# Designing a minibinder for a Thoeris anti-defense 2-like protein

The target is a Thoeris anti-defense 2-like domain-containing protein.

Target sequence: MYFRKKQVVIEAVKFEDTPESITAISNLNIDSVVAVDYSGRQPFKIRIRTLEGEMTARLGDYIIKGIHGELYPCKPDIFAETYEECNEPNVMNFGKAIEQLKQGNKVARKGWNGKGMWLVLMPRLYLEAGKANARTIKHIGKNTPLDCQPYIVMWTAEQKWQPGWLASQADMLAEDWQVVGD

Starting binder: GEDEVYKVPSEIVAFDPKYLPEAYLYYKEFSREAERLRKAGDLEGLERYSREMLEEVRRFLEEIKAQ

Structure prediction before any mutation:
Amino acid sequence: MYFRKKQVVIEAVKFEDTPESITAISNLNIDSVVAVDYSGRQPFKIRIRTLEGEMTARLGDYIIKGIHGELYPCKPDIFAETYEECNEPNVMNFGKAIEQLKQGNKVARKGWNGKGMWLVLMPRLYLEAGKANARTIKHIGKNTPLDCQPYIVMWTAEQKWQPGWLASQADMLAEDWQVVGD
Amino acid sequence: GEDEVYKVPSEIVAFDPKYLPEAYLYYKEFSREAERLRKAGDLEGLERYSREMLEEVRRFLEEIKAQ
């Protein structure tokens, strides 16, 4: 069975031999630092209690703060392969917004701010034969089940449920999508 | 020996994690002065300095516990 890691935004600090770096690491989550490990002849090292045990961070590693506040070290080449800089941690591109919709979350463009507009994905709806409303039964017959495909709804600025939202090119290319709280 | 001298920093390892910046500063001061003494060939001075640094760290840790 194949699995895909969920995408999250994390905070990280490069471990460098400077007071500024050490202070930044301390500010991430000092409670996870277990020990400082050095010999005076060896580079300064930090031991960190992670969720999977104690690990050693070496100069040049990144110290990553996970979504639960846990710290762990990451080698710089691995960090470069798996992370990229994020200047606006609360916004995402359209592809990521679609993934949020599939998870049942509401999304909106940042430019929809203050208008109360958002999108939600409605899942497949199946109604057994005869269970649809009378107008639907008139057209499909009482012996035909109603099998609705998923669809995206817009909650409009006028507080209307608008089924079948259509993305513009501007919407699809936008990178200002956000998850909307309940 | 030199390994025993370098064991002085292990007591910094027992610091409360919120004192990580202070532990780093002790490490930098110790590393700088120890290397200077080693380059000068002053091994007796190195041992004495390491002992003095250990006592300074112990005093700092006792002050923290008293708070």
């Amino acid at each position: 069975m194949y699995f895909r890691k969920k995408q999250v935004v994390i905070e990280a600090v490069k471990f460098e031999d400077t007071p500024e770096s050490i202070t930044a690491i301390s500010n991430l989550n000092i409670d996870s630092v277990v020990a400082v490990d050095y010999s005076g002849r060896q580079p300064f090292k930090i031991r960190i209690r992670t969720l999977e045990g104690e690990m050693t961070a070496r100069l040049g590693d990144y110290i990553i703060k996970g979504i639960h506040g846990e710290l762990y070290p990451c080698k710089p080449d691995i960090f470069a392969e798996t992370y990229e800089e994020c200047n606006e941690p609360n916004v995402m591109n359209f592809g990521k917004a679609i993934e949020q919709l599939k998870q049942g979350n509401k999304v909106a463009r940042k430019g929809w701010n203050g208008k109360g507009m958002w999108l939600v994905l409605m899942p497949r709806l199946y109604l057994e034969a005869g269970k649809a409303n009378a107008r639907t039964i008139k057209h499909i017959g009482k012996n035909t089940p109603l099998d609705c495909q998923p669809y995206i709804v817009m909650w409009t600025a006028e507080q209307k449920w608008q089924p079948g939202w259509l993305a513009s090119q501007a919407d699809m290319l936008a990178e200002d999508w956000q998850v909307v709280g309940d | 020996g030199e390994d025993e001298v370098y064991k002085v920093p292990s007591e910094i390892v027992a610091f409360d994690p919120k004192y990580l910046p202070e532990a780093y500063l002790y490490y930098k001061e110790f590393s700088r002065e120890a290397e200077r003494l080693r380059k000068a060939g002053d091994l007796e001075g190195l041992e004495r300095y390491s002992r003095e640094m250990l006592e300074e760290v112990r005093r700092f840790l006792e002050e923290i516990k008293a708070q």

All structures and effects on binding described here come from a computer model rather than from measurement.

## Around the binder's second helix

Round 1 makes two substitutions in the starting binder, our initial reference: E2D in helix 1 and L20Q in helix 2. The model cannot place the reference reliably on the target, so neither old residue has known partners. The variant is predicted to bind more weakly. Its placement is also uncertain, leaving no contacts to explain why.

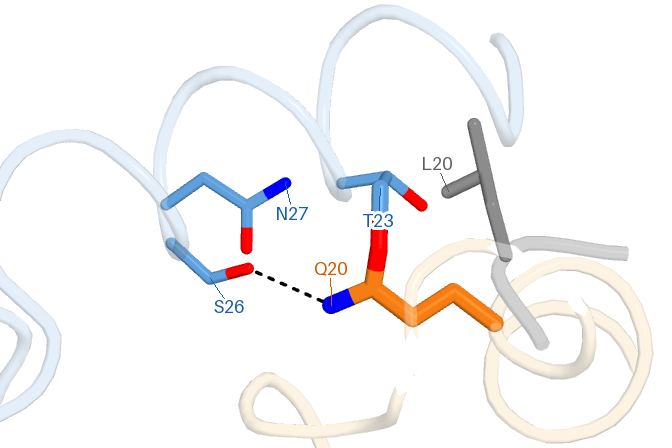
L20Q near target Thr23, Ser26 and Asn27, with the old binder overlaid on the new pose (old side chain gray, new orange, target residues blue). Dashes in these pictures mark polar contacts in a single prediction; some don't hold up in repeat predictions, and the text doesn't count them.

Round 2 pairs L20Q with S31N, also in helix 2, again without known contacts to go on. The calculation disfavors the pair, and no dependable binding mode emerges.

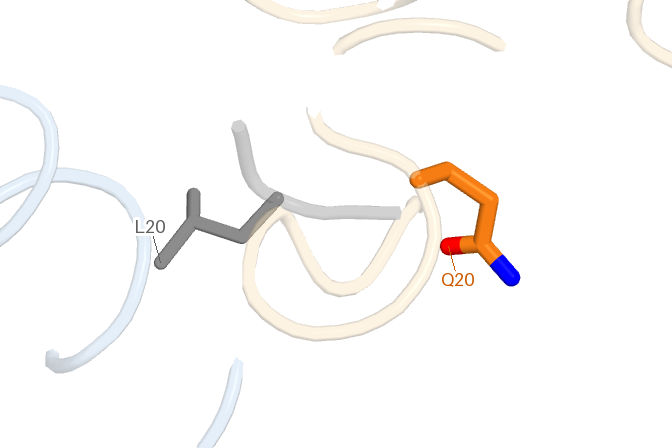
L20Q, with the old binder overlaid on the new pose and no target residue close enough to draw.

Round 3 tries L20N and S31Y, a short amide and a large ring at the same two positions. This variant comes out behind in the prediction and remains unplaced.

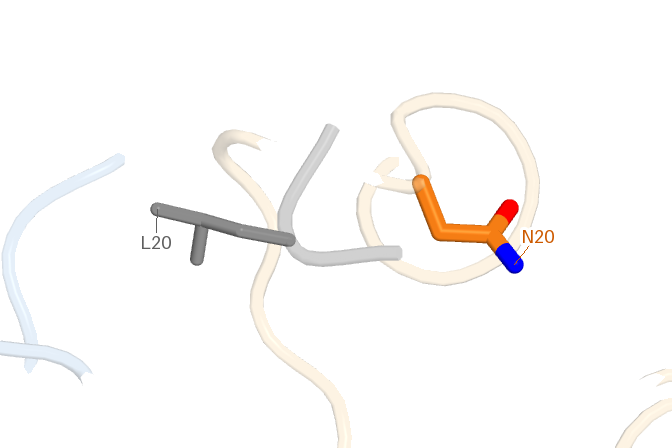
L20N, with the old binder overlaid on the new pose and no target residue within drawing range.

Round 4 makes Y24H alone, replacing a helix 2 tyrosine whose partners are unknown. The substitution is predicted to be deleterious. Histidine offers a smaller, more polar ring, but without a trustworthy pose we cannot say which difference matters.

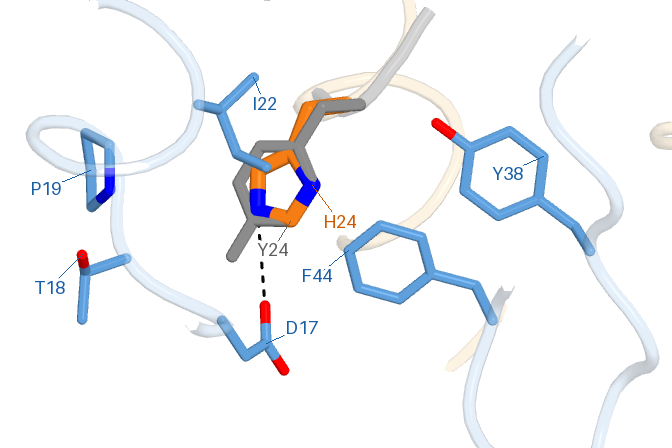
Y24H with target Asp17, Thr18, Pro19, Ile22, Tyr38 and Phe44.

Round 5 combines I12V, trimming a helix 1 side chain, with Y24Q, removing the ring altogether. Neither old residue has established contacts. Predicted binding weakens, and the docking stays unresolved.

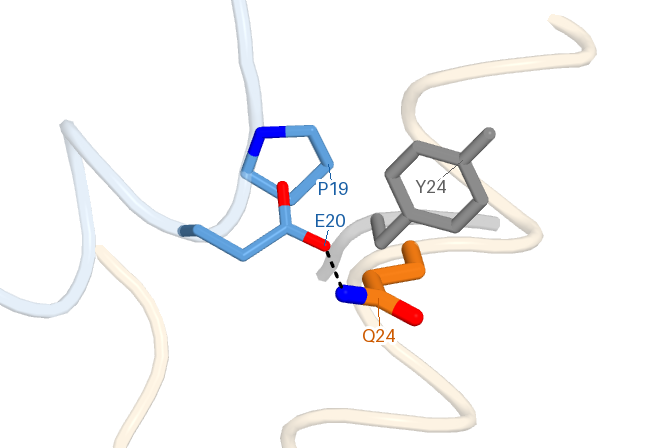
Y24Q near target Pro19 and Glu20, with the old binder overlaid on the new pose.

Round 6 tests L20V and K28H, both in the still unplaced helix 2. The pair is disfavored by the calculation and gives no reliable pose, so the starting binder remains the reference. Every variant lacking binder Leu20 has fallen behind, which hints that leucine suits the position, although each carries a second substitution.

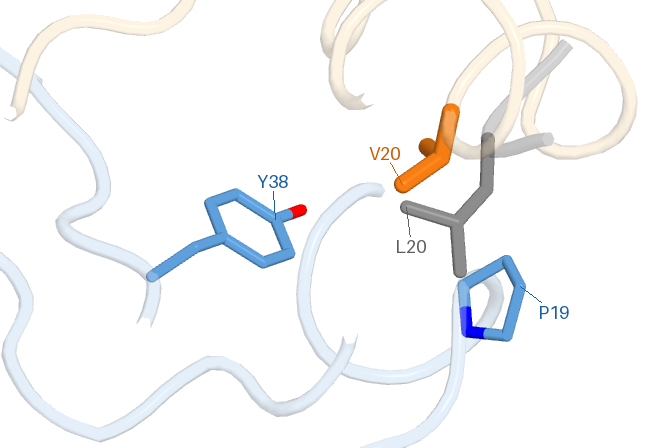
L20V near target Pro19 and Tyr38, with the old binder overlaid on the new pose.

## The binder's loop and neighboring helices

Round 7 introduces K18R in the loop between helices 1 and 2, and Y26F in helix 2, where the old residues have no defined partners. The variant is predicted to bind more tightly and becomes the reference. A credible pose now appears, with binder Arg18 against target Ile30 and binder Phe26 against target Tyr38. Arginine's long stem and phenylalanine's ring can both cover nonpolar surface, though either substitution could be responsible.

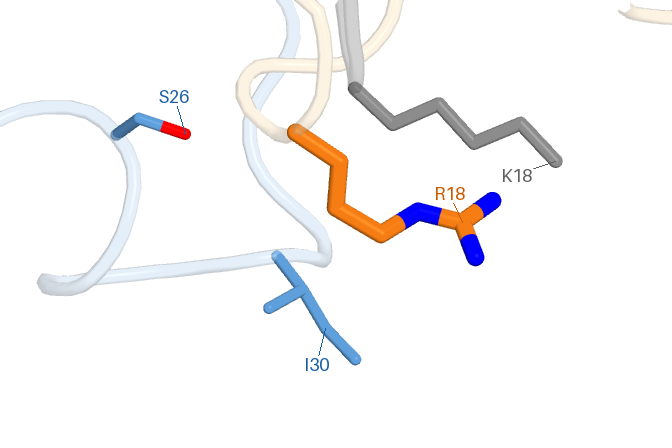
K18R with target Ser26 and Ile30.

Round 8 makes P9I in helix 1, where proline only grazes target Tyr38, and E22D in helix 2, where glutamate has no lasting partner. The prediction puts this variant far ahead, and both substitutions are kept.

Binder Ile9 now rests against target Tyr38, while binder Asp22 stays free. The binder also repositions: its Tyr6 meets target Tyr38 and Ser39, and its Asp3 forms a salt bridge with target Arg41. In exchange, binder Ser10, Glu11 and Ile12 give up contacts with target Ser39, Tyr38 and Arg47, respectively. Isoleucine plausibly covers the tyrosine ring better and restores the helical backbone NH that proline lacks, but its effect is not isolated.

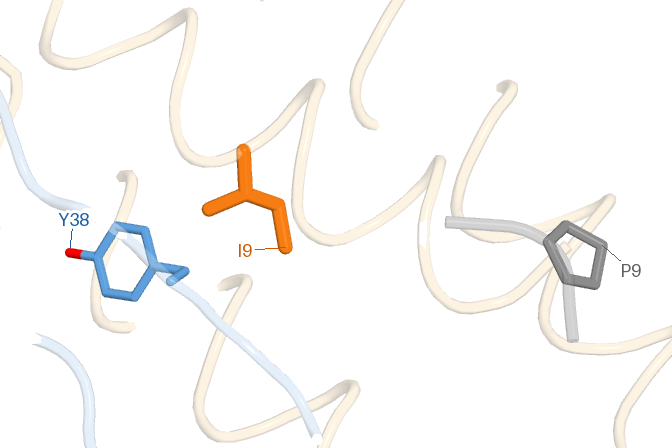
P9I beside target Tyr38, with the old binder overlaid on the new pose.

Round 9 changes helix 1 with Y6F and V13L. Binder Tyr6 lies along target Tyr38, Ser39 and Gly40, and binder Val13 sits on target Ala35 and Val36. Predicted binding is much weaker. Leu13 keeps both partners, but Phe6 retains only Gly40. Binder Ser10 also loses its hydrogen bond to the target Tyr38 backbone, and binder Pro17 and Ala23 lose contacts, despite new ones at target Ser26. The missing hydroxyl or the longer leucine may unsettle a close fit.

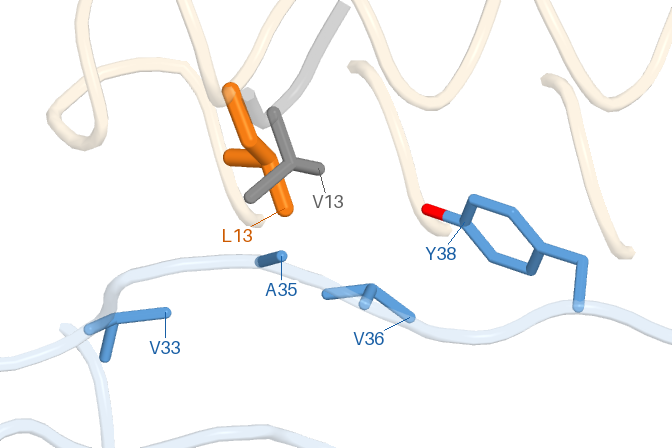
V13L with target Val33, Ala35, Val36 and Tyr38.

Round 10 makes P21G in helix 2, where the proline just brushes target Ile22 and Ser26. This single substitution is predicted to strengthen binding and joins the reference. Glycine makes no persistent contact, so new interactions at this position cannot explain the gain. Perhaps its flexibility lets neighboring residues settle better.

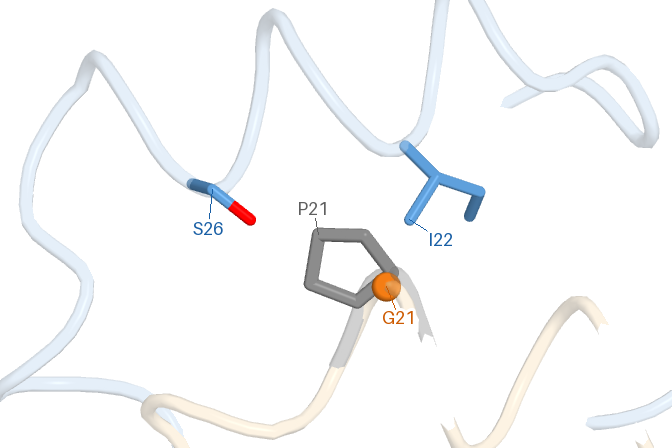
P21G with target Ile22 and Ser26.

Round 11 moves to helix 3 with M53K and R58K, replacing residues that do not engage the target. The pair is predicted to be neutral, and the reference stands. Neither lysine finds a partner, consistent with both positions lying outside the interface.

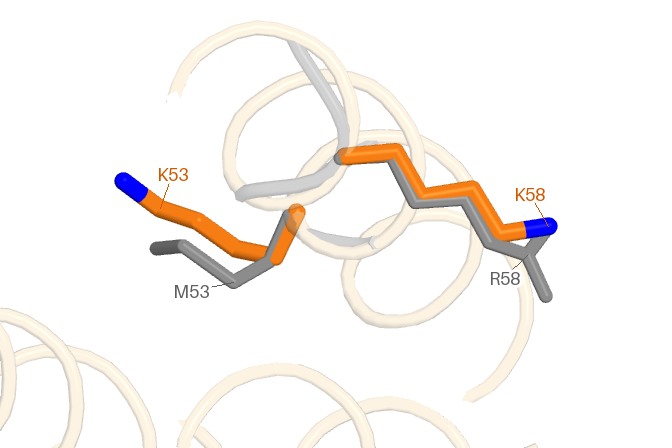
M53K and R58K, with no target residue near enough to draw.

## Facing the target from Ile30 to Phe44

Round 12 combines P17E in the loop with Y27I in helix 2. Binder Pro17 nestles against target Ile30 and Val33, and binder Tyr27 contacts target Tyr38 and Phe44. The calculation strongly disfavors the variant, and the model can no longer place it reliably. A charge beside nonpolar residues and the loss of a ring beside aromatic ones are both plausible causes.

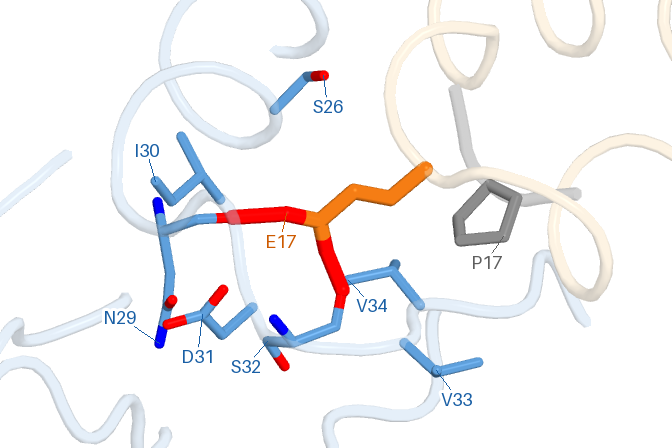
P17E with target Ser26 and the stretch from Asn29 to Val34.

Round 13 tries P17M and L20K. Binder Pro17 touches target Ile30 and Val33, while binder Leu20 touches target Ile22 and Ile30. The variant comes out far behind in the prediction, with its docking uncertain. Lysine brings charge to a greasy patch. Methionine is nonpolar but, like glutamate, lacks the rigid ring that may shape the loop.

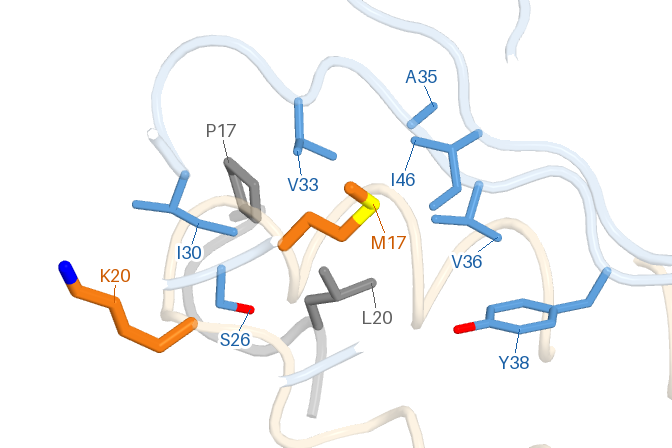
P17M and L20K overlaid on the earlier design's pose, with target residues including Ile30, Val33 and Val36.

Round 14 pairs Y6K with V13F, replacing the tyrosine along target Tyr38 to Gly40 and the valine on target Ala35 and Val36. Binding is predicted to weaken sharply, and no dependable pose survives. Both larger residues tried at binder position 13 now belong to poor variants, suggesting limited room, though position 6 changes each time too.

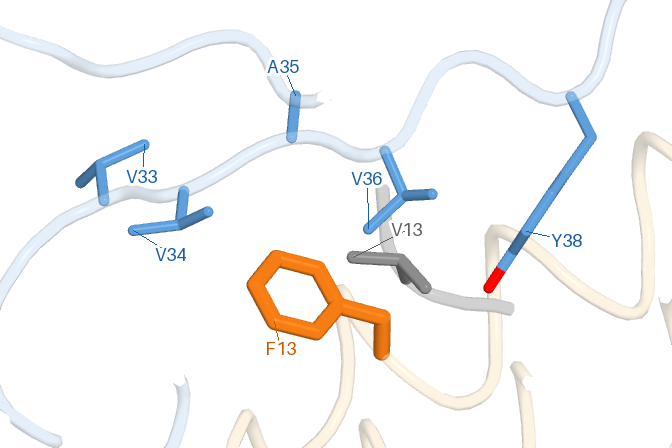
V13F with target Val33 to Val36 and Tyr38.

Round 15 makes Y6Q and Y27L, removing two binder rings that share target Tyr38; Tyr6 also touches target Ser39 and Gly40, and Tyr27 target Phe44. The pair is predicted to be strongly deleterious. The binder slides, with its Gln6 touching target Asp37 and hydrogen-bonding to the Tyr38 backbone, and its Leu27 meeting target Val36 and Tyr38. Binder Ile9 and Ser10 lose hold of target Tyr38. Fresh contacts elsewhere apparently cannot replace the original enclosure of that residue.

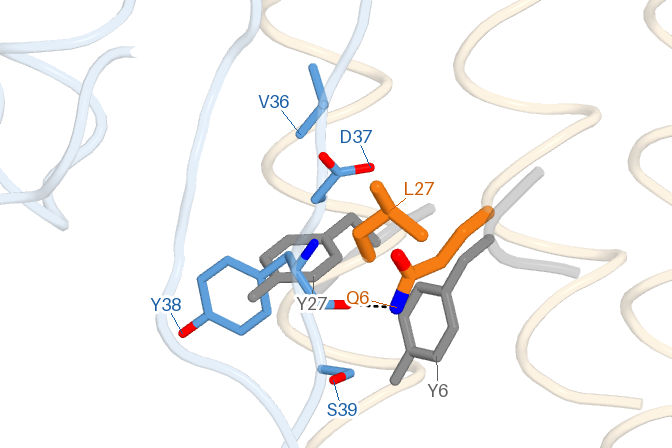
Y6Q and Y27L with target Val36 to Ser39, the old binder overlaid on the new pose.

Round 16 tests S10Y and Y27A. Binder Ser10, in helix 1, hydrogen-bonds to the backbone of target Val36 and Tyr38, while binder Tyr27 contacts target Tyr38 and Phe44. The variant is predicted to bind far more weakly. Tyr10 merely skims target Arg47, Ala27 reaches only target Tyr38, and binder Arg38 approaches the like-charged target Arg41. Tyrosine is probably too long to put its hydroxyl where serine's sat. Like Leu27, Ala27 misses target Phe44, which may add to the cost.

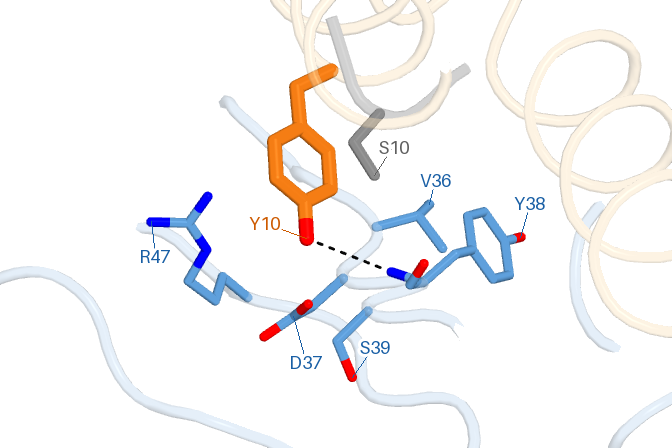
S10Y with target Val36 to Ser39 and Arg47.

Round 17 combines Y6K, at the tyrosine lining target Tyr38 to Gly40, with A14D, at a helix 1 alanine lightly touching target Val34 and Ala35. The prediction leaves it far behind. Binder Lys6 still contacts target Tyr38 and Ser39 and hydrogen-bonds to the Gly40 backbone. Binder Asp14 remains marginal, and binder Ala23 leaves target Tyr38. The contacts change too little to explain so large a drop, though a lost ring or a charge beside nonpolar residues could contribute.

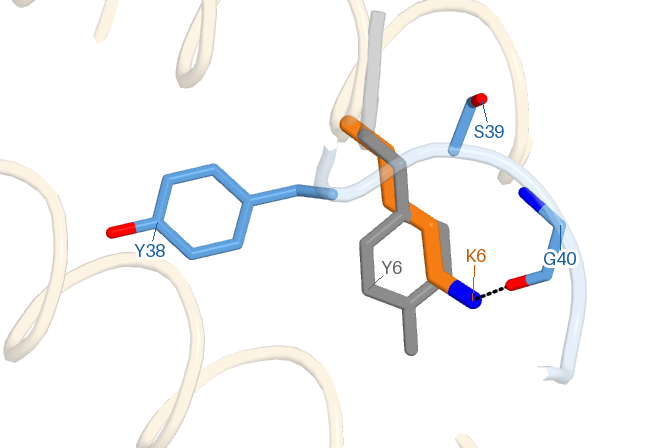
Y6K with target Tyr38, Ser39 and Gly40.

Round 18 joins Y6K with A23K in helix 2, where both old residues press on target Tyr38. The calculation heavily disfavors this pair. Binder Lys6 touches target Tyr38 and bonds to the Gly40 backbone, but binder Lys23 scarcely reaches that tyrosine. Binder Tyr24 loses a backbone hydrogen bond to it, and binder Val13 leaves target Ala35. A long, charged side chain may not fit alanine's space, although the cost cannot be separated from Y6K.

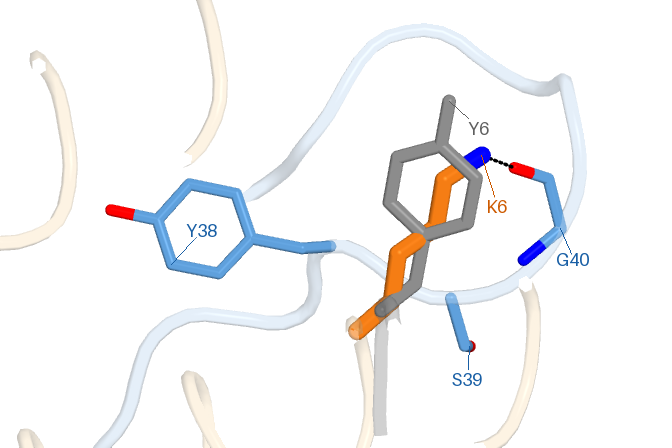
Y6K beside target Tyr38, Ser39 and Gly40.

## What the target wants

The best design is the reference from round 10. It carries P9I, K18R, P21G, E22D and Y26F, has a confidently modelled interface, and is predicted to bind far more tightly than the start.

Final binder: GEDEVYKVISEIVAFDPRYLGDAYLFYKEFSREAERLRKAGDLEGLERYSREMLEEVRRFLEEIKAQ

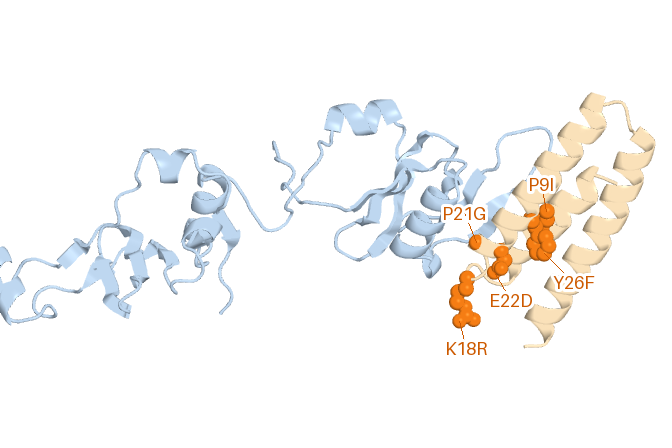
The final complex, with the target pale blue, the binder pale orange and side chains that differ from the start as orange spheres.

The predictions favor surrounding target Tyr38 with binder tyrosines at 6 and 27, isoleucine at 9 and a small alanine at 23. Along the adjoining target strand, they favor binder Ser10 for backbone hydrogen bonds and a compact Val13. Nonpolar binder Pro17 and Leu20 cover target Ile22, Ile30 and Val33, with glycine preferred to proline at 21.

Binder Tyr24 reaches widely, touching target Asp17 to Pro19, Ile22 and Phe44 and hydrogen-bonding to Asp17, Thr18 and Tyr38. Binder Lys28 adds a salt bridge to target Asp17. Neither position is varied once the pose is established.

The calculations argue against replacing the interface tyrosines, enlarging binder positions 10, 13 or 23, and placing charges against the target's nonpolar patches. Most of that evidence comes from paired substitutions, so it supports the overall pattern more firmly than any single rule.